Fitting a minibinder to a charged and greasy patch on an aldolase

A surface that mixes charged and greasy side chains poses an awkward chemical problem. A binder has to cover the nonpolar parts while giving nearby charges either a partner or access to water. Our site, a mostly helical patch on deoxyribose-phosphate aldolase from Corynebacterium, is like this, with arginines and glutamates alongside tyrosine, methionine and isoleucine. All structures and binding effects here are computed, and none is measured.

The target sequence: MRKDLTGASSRAAVAEAIEQGERSLLVPASWIPAEVPEGVEMMAACGFPTGRHHPLIKASEARLAVQSGAVAVLIVLDSSADEYAWMTDLITAREAVSEQVRLAAGIDVHGPHRAEMEETARRAGAEEIVLIEASYGVLSSER

The starting minibinder: FLERYPRLRYLLATFSERAQAAMERALELFEEEGISPSGYLPEIYRALREVERAEEAGEIGLLERIARRNIERILARAR

The two are predicted to dock like this:
């Protein structure tokens, strides 16, 4: 089972999880350590958590994460978009990383188009569907 | 032709045999124009979905026309 660190409060959680024996991690794309230890596999969360990023930005995030040592990428899809947008996201990301990199689609479990998104993702060549809980909106603001 | 484009072949294979056949015919236009279809997979997917919707509506005789029309639109914008 992959250890999910997308909800962790600090980058230190990555090193701590590895020290505790975790060997397969899902991490924020910018948290991939400079040297990934032998036997540890990193999946980078791209466009997390909303998927409301430009497709090129998500693909660039994926490419940079792979250059840093990720072996898999999670491309979060925008639940409010459509089949064209979901396909564009995954094709753009697929082209940005080598065939050996595992491609996963992130889909909000509470989103309105979940089944259609899964269908489109598989047709785009996603090798895995990861259900996420996306969050939206501003919690608070102060003047 | 499609042997050179494995992702496109994979995408087509996820659709019905009728939709595949209609789109394969239309995709020959890419070869005739000398334009690679690999840069247009999202557009081709949208075209396939239109063909699929027409098939589901019972419009079997229109599938090739719908496919060709959509591919012609893609190629017009590519030029």
């Amino acid at each position: 089972m992959r250890k999910d660190l997308t909800g962790a409060s600090s980058r230190a959680a990555v090193a701590e999880a590895i020290e505790q024996g975790e060997r397969s991690l899902l991490v924020p794309a910018s948290w991939i350590p400079a040297e990934v230890p032998e036997g540890v596999e990193m999946m980078a969360a791209c466009g997390f958590p909303t998927g409301r990023h430009h497709p090129l930005i998500k693909a660039s995030e994926a490419r940079l994460a792979v250059q840093s040592g990720a072996v898999a990428v999670l491309i979060v899809l925008d639940s409010s978009a459509d089949e064209y947008a979901w396909m564009t996201d995954l094709i753009t990301a697929r082209e940005a990383v080598s065939e050996q990199v595992r491609l996963a689609a992130g889909i909000d479990v509470h989103g309105p188009h979940r089944a259609e998104m899964e269908e489109t993702a598989r047709r785009a060549g996603a090798e895995e569907i990861v259900l996420i809980e996306a969050s939206y909106g501003v919690l608070s603001s102060e003047r | 032709f499609l042997e050179r484009y494995p992702r496109l072949r994979y995408l087509l294979a996820t659709f019905s045999e009728r939709a595949q056949a209609a789109m394969e015919r239309a995709l020959e236009l890419f070869e005739e124009e000398g334009i690679s279809p690999s840069g247009y997979l999202p557009e081709i997917y949208r075209a396939l979905r239109e063909v699929e919707r027409a098939e589901e509506a019972g419009e079997i005789g229109l599938l090739e026309r719908i496919a060709r029309r959509n591919i012609e639109r893609i190629l017009a914008r590519a030029r």

The binder has 79 residues, and every residue mentioned with a higher number belongs to the target. Each variant is made from the best design so far, called the baseline, and compared with it.

Problem: Binder Phe15, in the loop after the first helix, rests against target Arg123. Does Phe15Gln cost us anything in binding?

Solution: Yes, predicted binding drops, and the variant cannot be placed reliably on the target. An aromatic ring probably offers arginine a better surface than a flexible amide does.

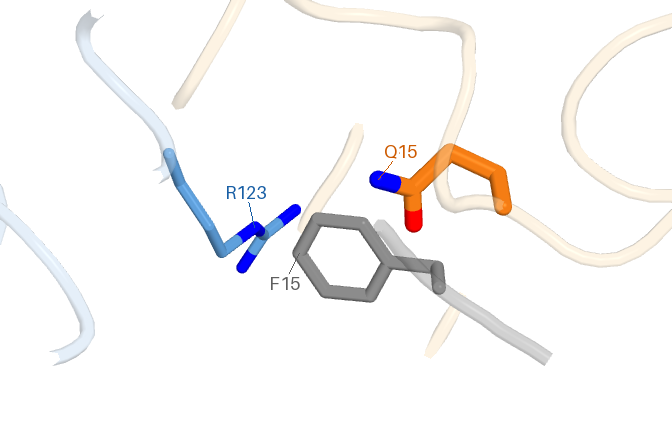
Phe15Gln beside Arg123, with the old side chain in gray, the new one in orange and the target residue in blue. In every panel, a dashed line is a polar contact in that particular model; the text counts only contacts that most of the models share.

Problem: Tyr45, on the binder's third helix, touches target Glu83, Met87 and Thr120 and hydrogen bonds to that threonine. Is Tyr45Leu good or bad for binding?

Solution: Bad, by prediction, and the bound arrangement is uncertain. Leucine is hydrophobic but lacks the ring and hydroxyl that seem to suit these mixed neighbors.

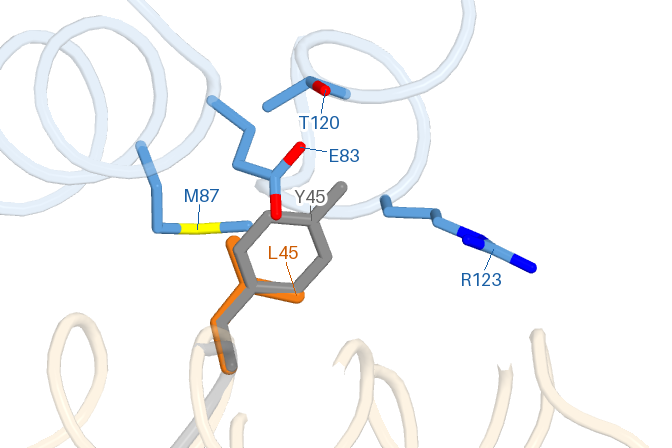
Tyr45Leu laid onto the earlier pose, with target Glu83, Met87, Thr120 and Arg123.

Problem: Leu11, on the binder's first helix, lies against target Arg123. What does Leu11Asp do to binding?

Solution: It impairs modelled binding and leaves no dependable structure of the complex. An acid near arginine sounds attractive, but the short aspartate may sacrifice nonpolar contact without reaching the charge.

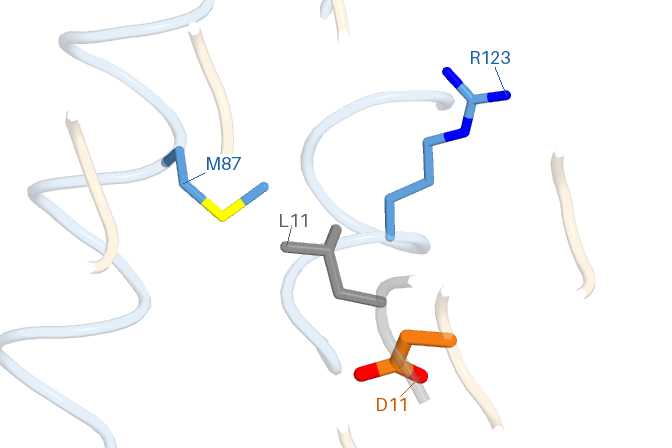
Leu11Asp overlaid on the earlier pose, with target Met87 and Arg123.

Problem: Binder Arg46, on the third helix, leans on target Tyr84. Does Arg46Glu compromise binding relative to the baseline?

Solution: No, the prediction is about level, and the baseline stays. Glu46 still touches Tyr84, while binder Tyr10 picks up target Gly125. Tolerance of a charge reversal suggests that this contact depends little on the sign of the charge.

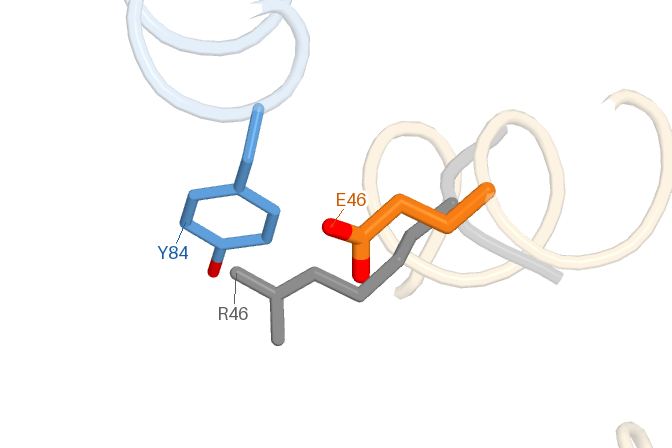
Arg46Glu next to target Tyr84.

Problem: Binder Tyr45 uses its hydroxyl to bond with target Thr120. Does Tyr45Phe, which removes only that group, improve complementarity?

Solution: No, computed binding worsens, with no trustworthy placement of the binder. Since the ring remains, the hydroxyl itself appears to matter.

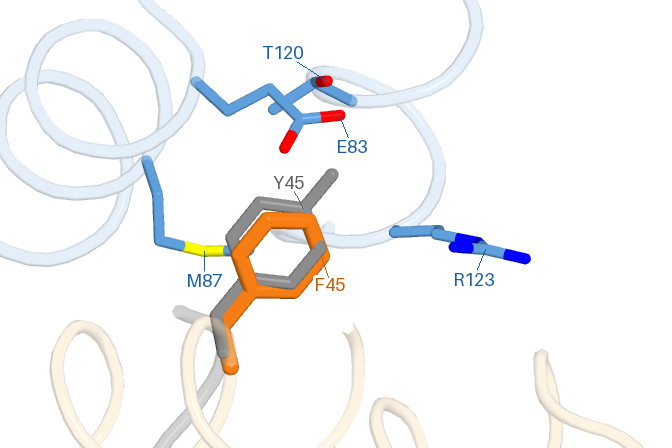
Tyr45Phe among target Glu83, Met87, Thr120 and Arg123.

Problem: Thr14, on the binder's first helix, sits against target Arg123 and hydrogen bonds to it through both backbone and side chain. Does Thr14Glu carry a cost?

Solution: Yes, binding is predicted to weaken, and the new contacts are unresolved. Glutamate could pair with arginine in principle, but it may be too long to preserve threonine's close fit.

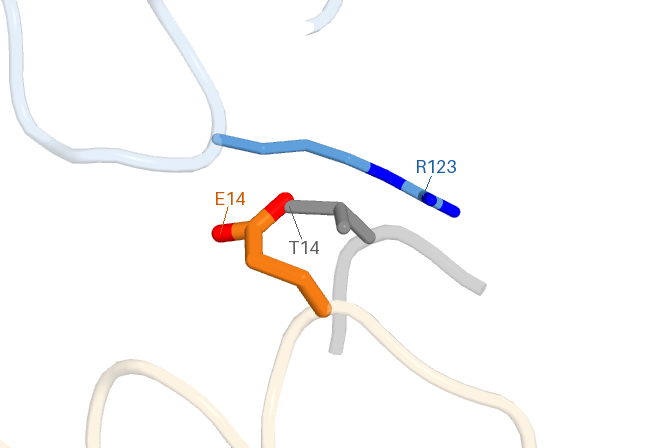
Thr14Glu beside target Arg123.

Problem: Binder Glu52, on the third helix, forms a salt bridge with target Arg123 but also lies near the negative Glu119. Is Glu52Gln good or bad for binding?

Solution: Bad in the calculation, which settles on no clear binding mode. Removing the charge should ease repulsion from Glu119, so the salt bridge is probably worth more than that relief.

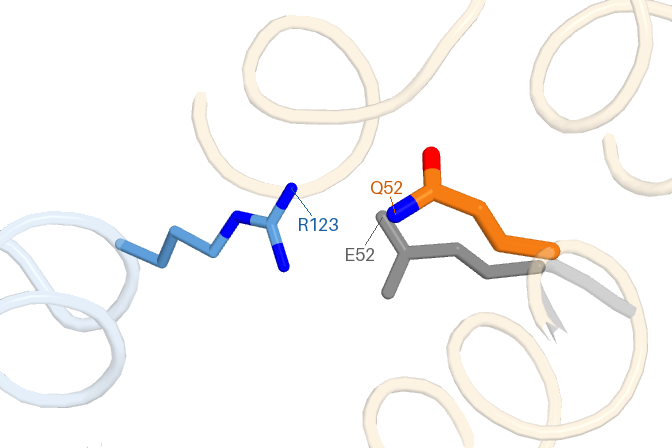
Glu52Gln superimposed on the earlier pose, with target Arg123.

Problem: Binder Tyr45 spans target Glu83, Met87 and Thr120. What happens to binding when Tyr45Gly removes the whole side chain?

Solution: Predicted binding is impaired, and the binder's position becomes doubtful. Glycine likely leaves a gap, and its flexibility may also loosen the helix.

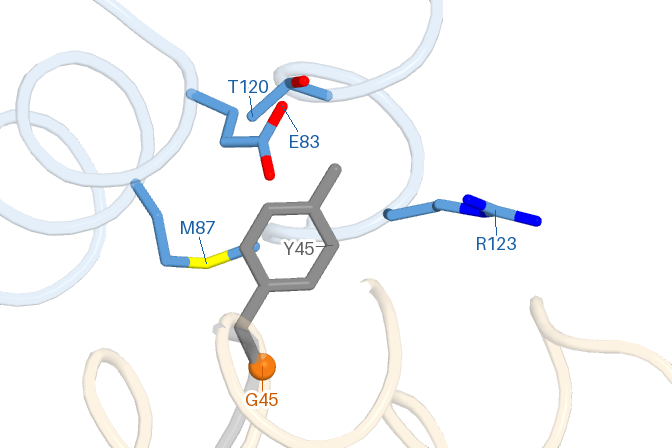
Tyr45Gly laid onto the earlier pose, with target Glu83, Met87, Thr120 and Arg123.

Problem: Glu43, on the binder's third helix, touches target Tyr84 and hydrogen bonds to it. Does Glu43Phe compromise binding?

Solution: No, it roughly matches the baseline in predicted binding and is not kept. Phe43 still meets Tyr84, without the hydrogen bond. Either that bond contributes little or the ring makes up for it.

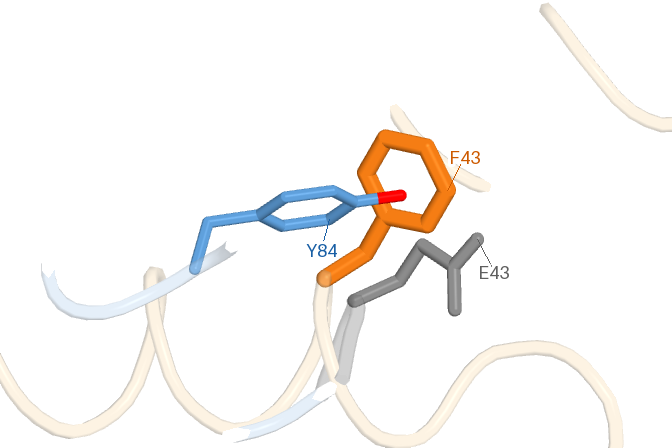
Glu43Phe next to target Tyr84.

Problem: Ala19, on the binder's second helix, makes no lasting contact with the target. Does Ala19Val make the binder a better match?

Solution: Yes, computed binding improves, and Val19 joins the baseline. It has no consistent target contact either, so the interface does not explain the gain. Better packing within the binder is one possibility.

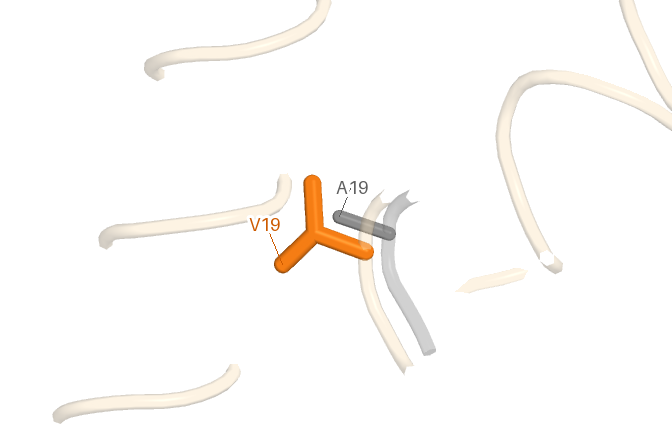
Ala19Val, with no target residue near enough to draw.

Problem: Binder Pro42, early in the third helix, nestles against target Tyr84, Met87 and Thr88. Does Pro42Val cost us any binding?

Solution: No, it gains predicted binding and is carried forward. Val42 touches Met87 and Thr88 but not Tyr84, and its neighbors adjust. Binder Tyr45 moves its hydrogen bond from Thr120 to Glu83 and now meets Tyr84, binder Glu43 lets go of Tyr84 entirely, and binder Tyr10 reaches Gly125. Valine keeps the position nonpolar while lifting proline's backbone constraint, which may let the helix seat better.

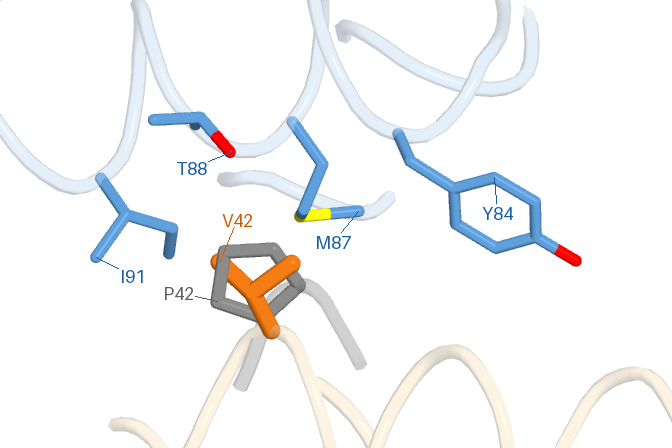
Pro42Val with target Tyr84, Met87, Thr88 and Ile91.

Problem: The binder's loop residue Phe15 still lies against target Arg123. Is Phe15Arg good or bad for binding?

Solution: Bad, with a large predicted loss and no reliable bound structure. As with glutamine, the aromatic surface is gone, and the added positive charge probably repels Arg123 too.

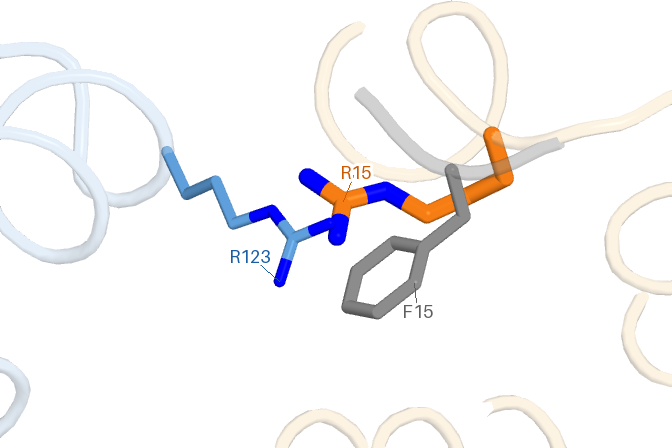
Phe15Arg overlaid on the earlier pose, with target Arg123.

Problem: Binder Arg46 contacts target Tyr84 and has no salt bridge across the interface. What does Arg46Met do to binding?

Solution: It enhances modelled binding and enters the baseline. Met46 lies against both Glu83 and Tyr84, while binder Val42 gains contact with Tyr84 and Tyr45 loses it. Arginine and glutamate perform alike here on the earlier baseline, so a flexible, uncharged chain plausibly covers this surface better than either.

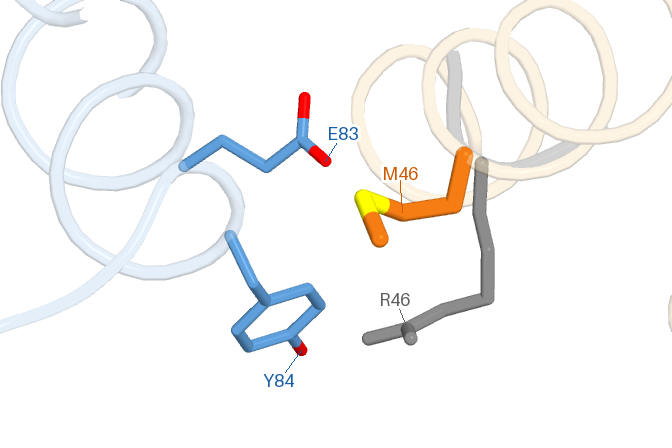
Arg46Met beside target Glu83 and Tyr84.

Problem: Binder Thr14 holds target Arg123 through close contact and hydrogen bonding. Does Thr14Tyr compromise binding relative to the baseline?

Solution: Yes, severely, according to the prediction. Tyr14 touches Arg122 and Arg123, but the hydrogen bonds vanish. Binder Tyr45 gains contact with Arg123 as Leu11 loses it, and target Glu83 loses both its contact with Met46 and its salt bridge with binder Arg53. The bulky ring seems to shift the interface, and the glutamate result likewise points to a need for something small.

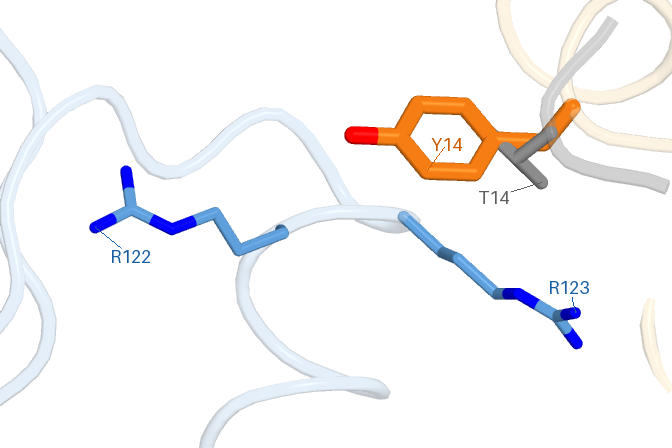
Thr14Tyr with target Arg122 and Arg123.

Problem: Arg49, on the binder's third helix, lies along target Glu83 and forms a salt bridge with it, though the positive Arg123 is close. Does Arg49Met improve complementarity?

Solution: No, computed binding is far worse. Met49 only grazes Glu83 and Arg123, and Glu83 also loses its hydrogen bond from Tyr45 and its contact with Met46. The salt bridge probably steadies this whole cluster, outweighing any repulsion from Arg123.

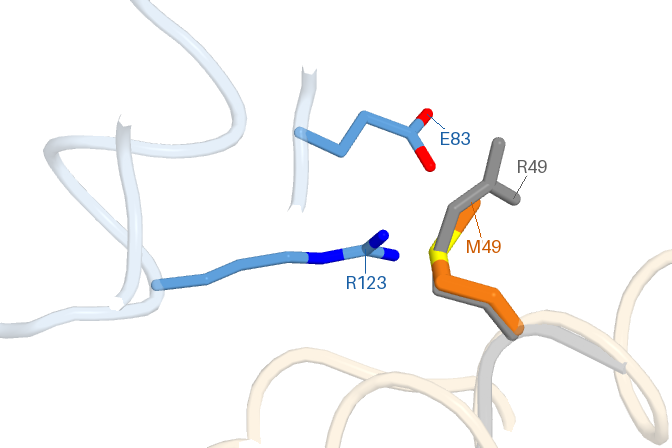
Arg49Met with target Glu83 and Arg123.

Problem: Binder Tyr45 now hydrogen bonds to target Glu83 and rests against both it and Met87. Does Tyr45Val cost us anything?

Solution: Yes, a great deal of predicted binding, and the complex is too uncertain to read contacts from. Valine presumably lacks both the reach and the polar tip needed here, in keeping with the other replacements at this position.

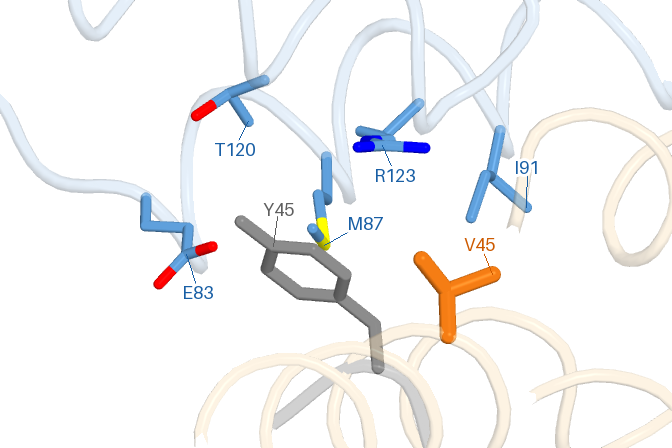
Tyr45Val among target Glu83, Met87, Ile91, Thr120 and Arg123.

Problem: Binder Arg49 offers target Glu83 a long side chain and an opposite charge. Is the shorter, neutral Arg49Asn good or bad for binding?

Solution: Bad, by a wide predicted margin. Asn49 does hydrogen bond to Glu83, but the salt bridge is gone, and binder Tyr45 and Met46 both part from that glutamate. Together with the methionine result, this suggests that neither length nor polarity alone can stand in for arginine.

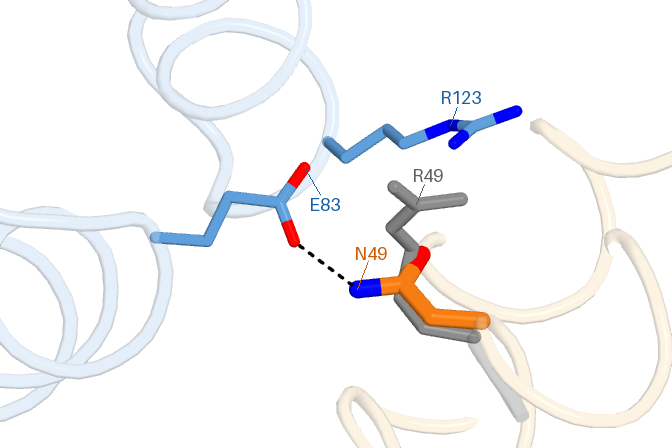
Arg49Asn beside target Glu83 and Arg123.

The best design overall is Ala19Val/Pro42Val/Arg46Met. It is predicted to bind far better than the start, and its interface is modelled with confidence.

Its sequence: FLERYPRLRYLLATFSERVQAAMERALELFEEEGISPSGYLVEIYMALREVERAEEAGEIGLLERIARRNIERILARAR

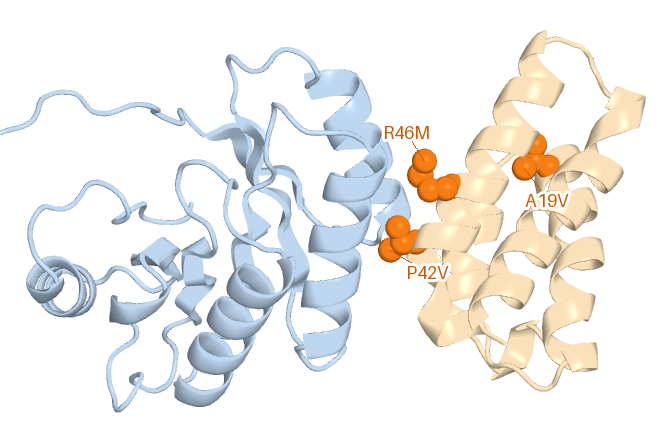
The final complex, with the target in pale blue, the binder in pale orange and the side chains changed by Ala19Val/Pro42Val/Arg46Met as orange spheres.

The predictions favor a binder that surrounds target Arg123 with varied chemistry: nonpolar Leu11, small hydrogen-bonding Thr14, aromatic Phe15 and negatively charged Glu52. Around target Glu83, they favor Tyr45 with its hydroxyl intact and the long, positive Arg49. In the final model, binder Arg53 also pairs with Glu83, Arg7 pairs with Glu99, Tyr10 bonds to the backbone of Arg122 and Leu41 touches Ile91, though no variant tests these positions.

Over the greasy stretch, the predictions favor nonpolar side chains, with Val42 ending up against target Tyr84, Met87 and Ile91, and Met46 against Tyr84 and Glu83. Valine is also preferred to alanine at binder position 19, away from the interface, while position 43 accepts either glutamate or phenylalanine in the starting design.

They argue against adding acids at binder positions 11 or 14 merely because an arginine is near, and against bulk at 14, a polar or positive side chain at 15, trimming Tyr45, or neutralizing Arg49 or Glu52. On this target, a charge appears most useful where it can reach its partner without disturbing the packing around it.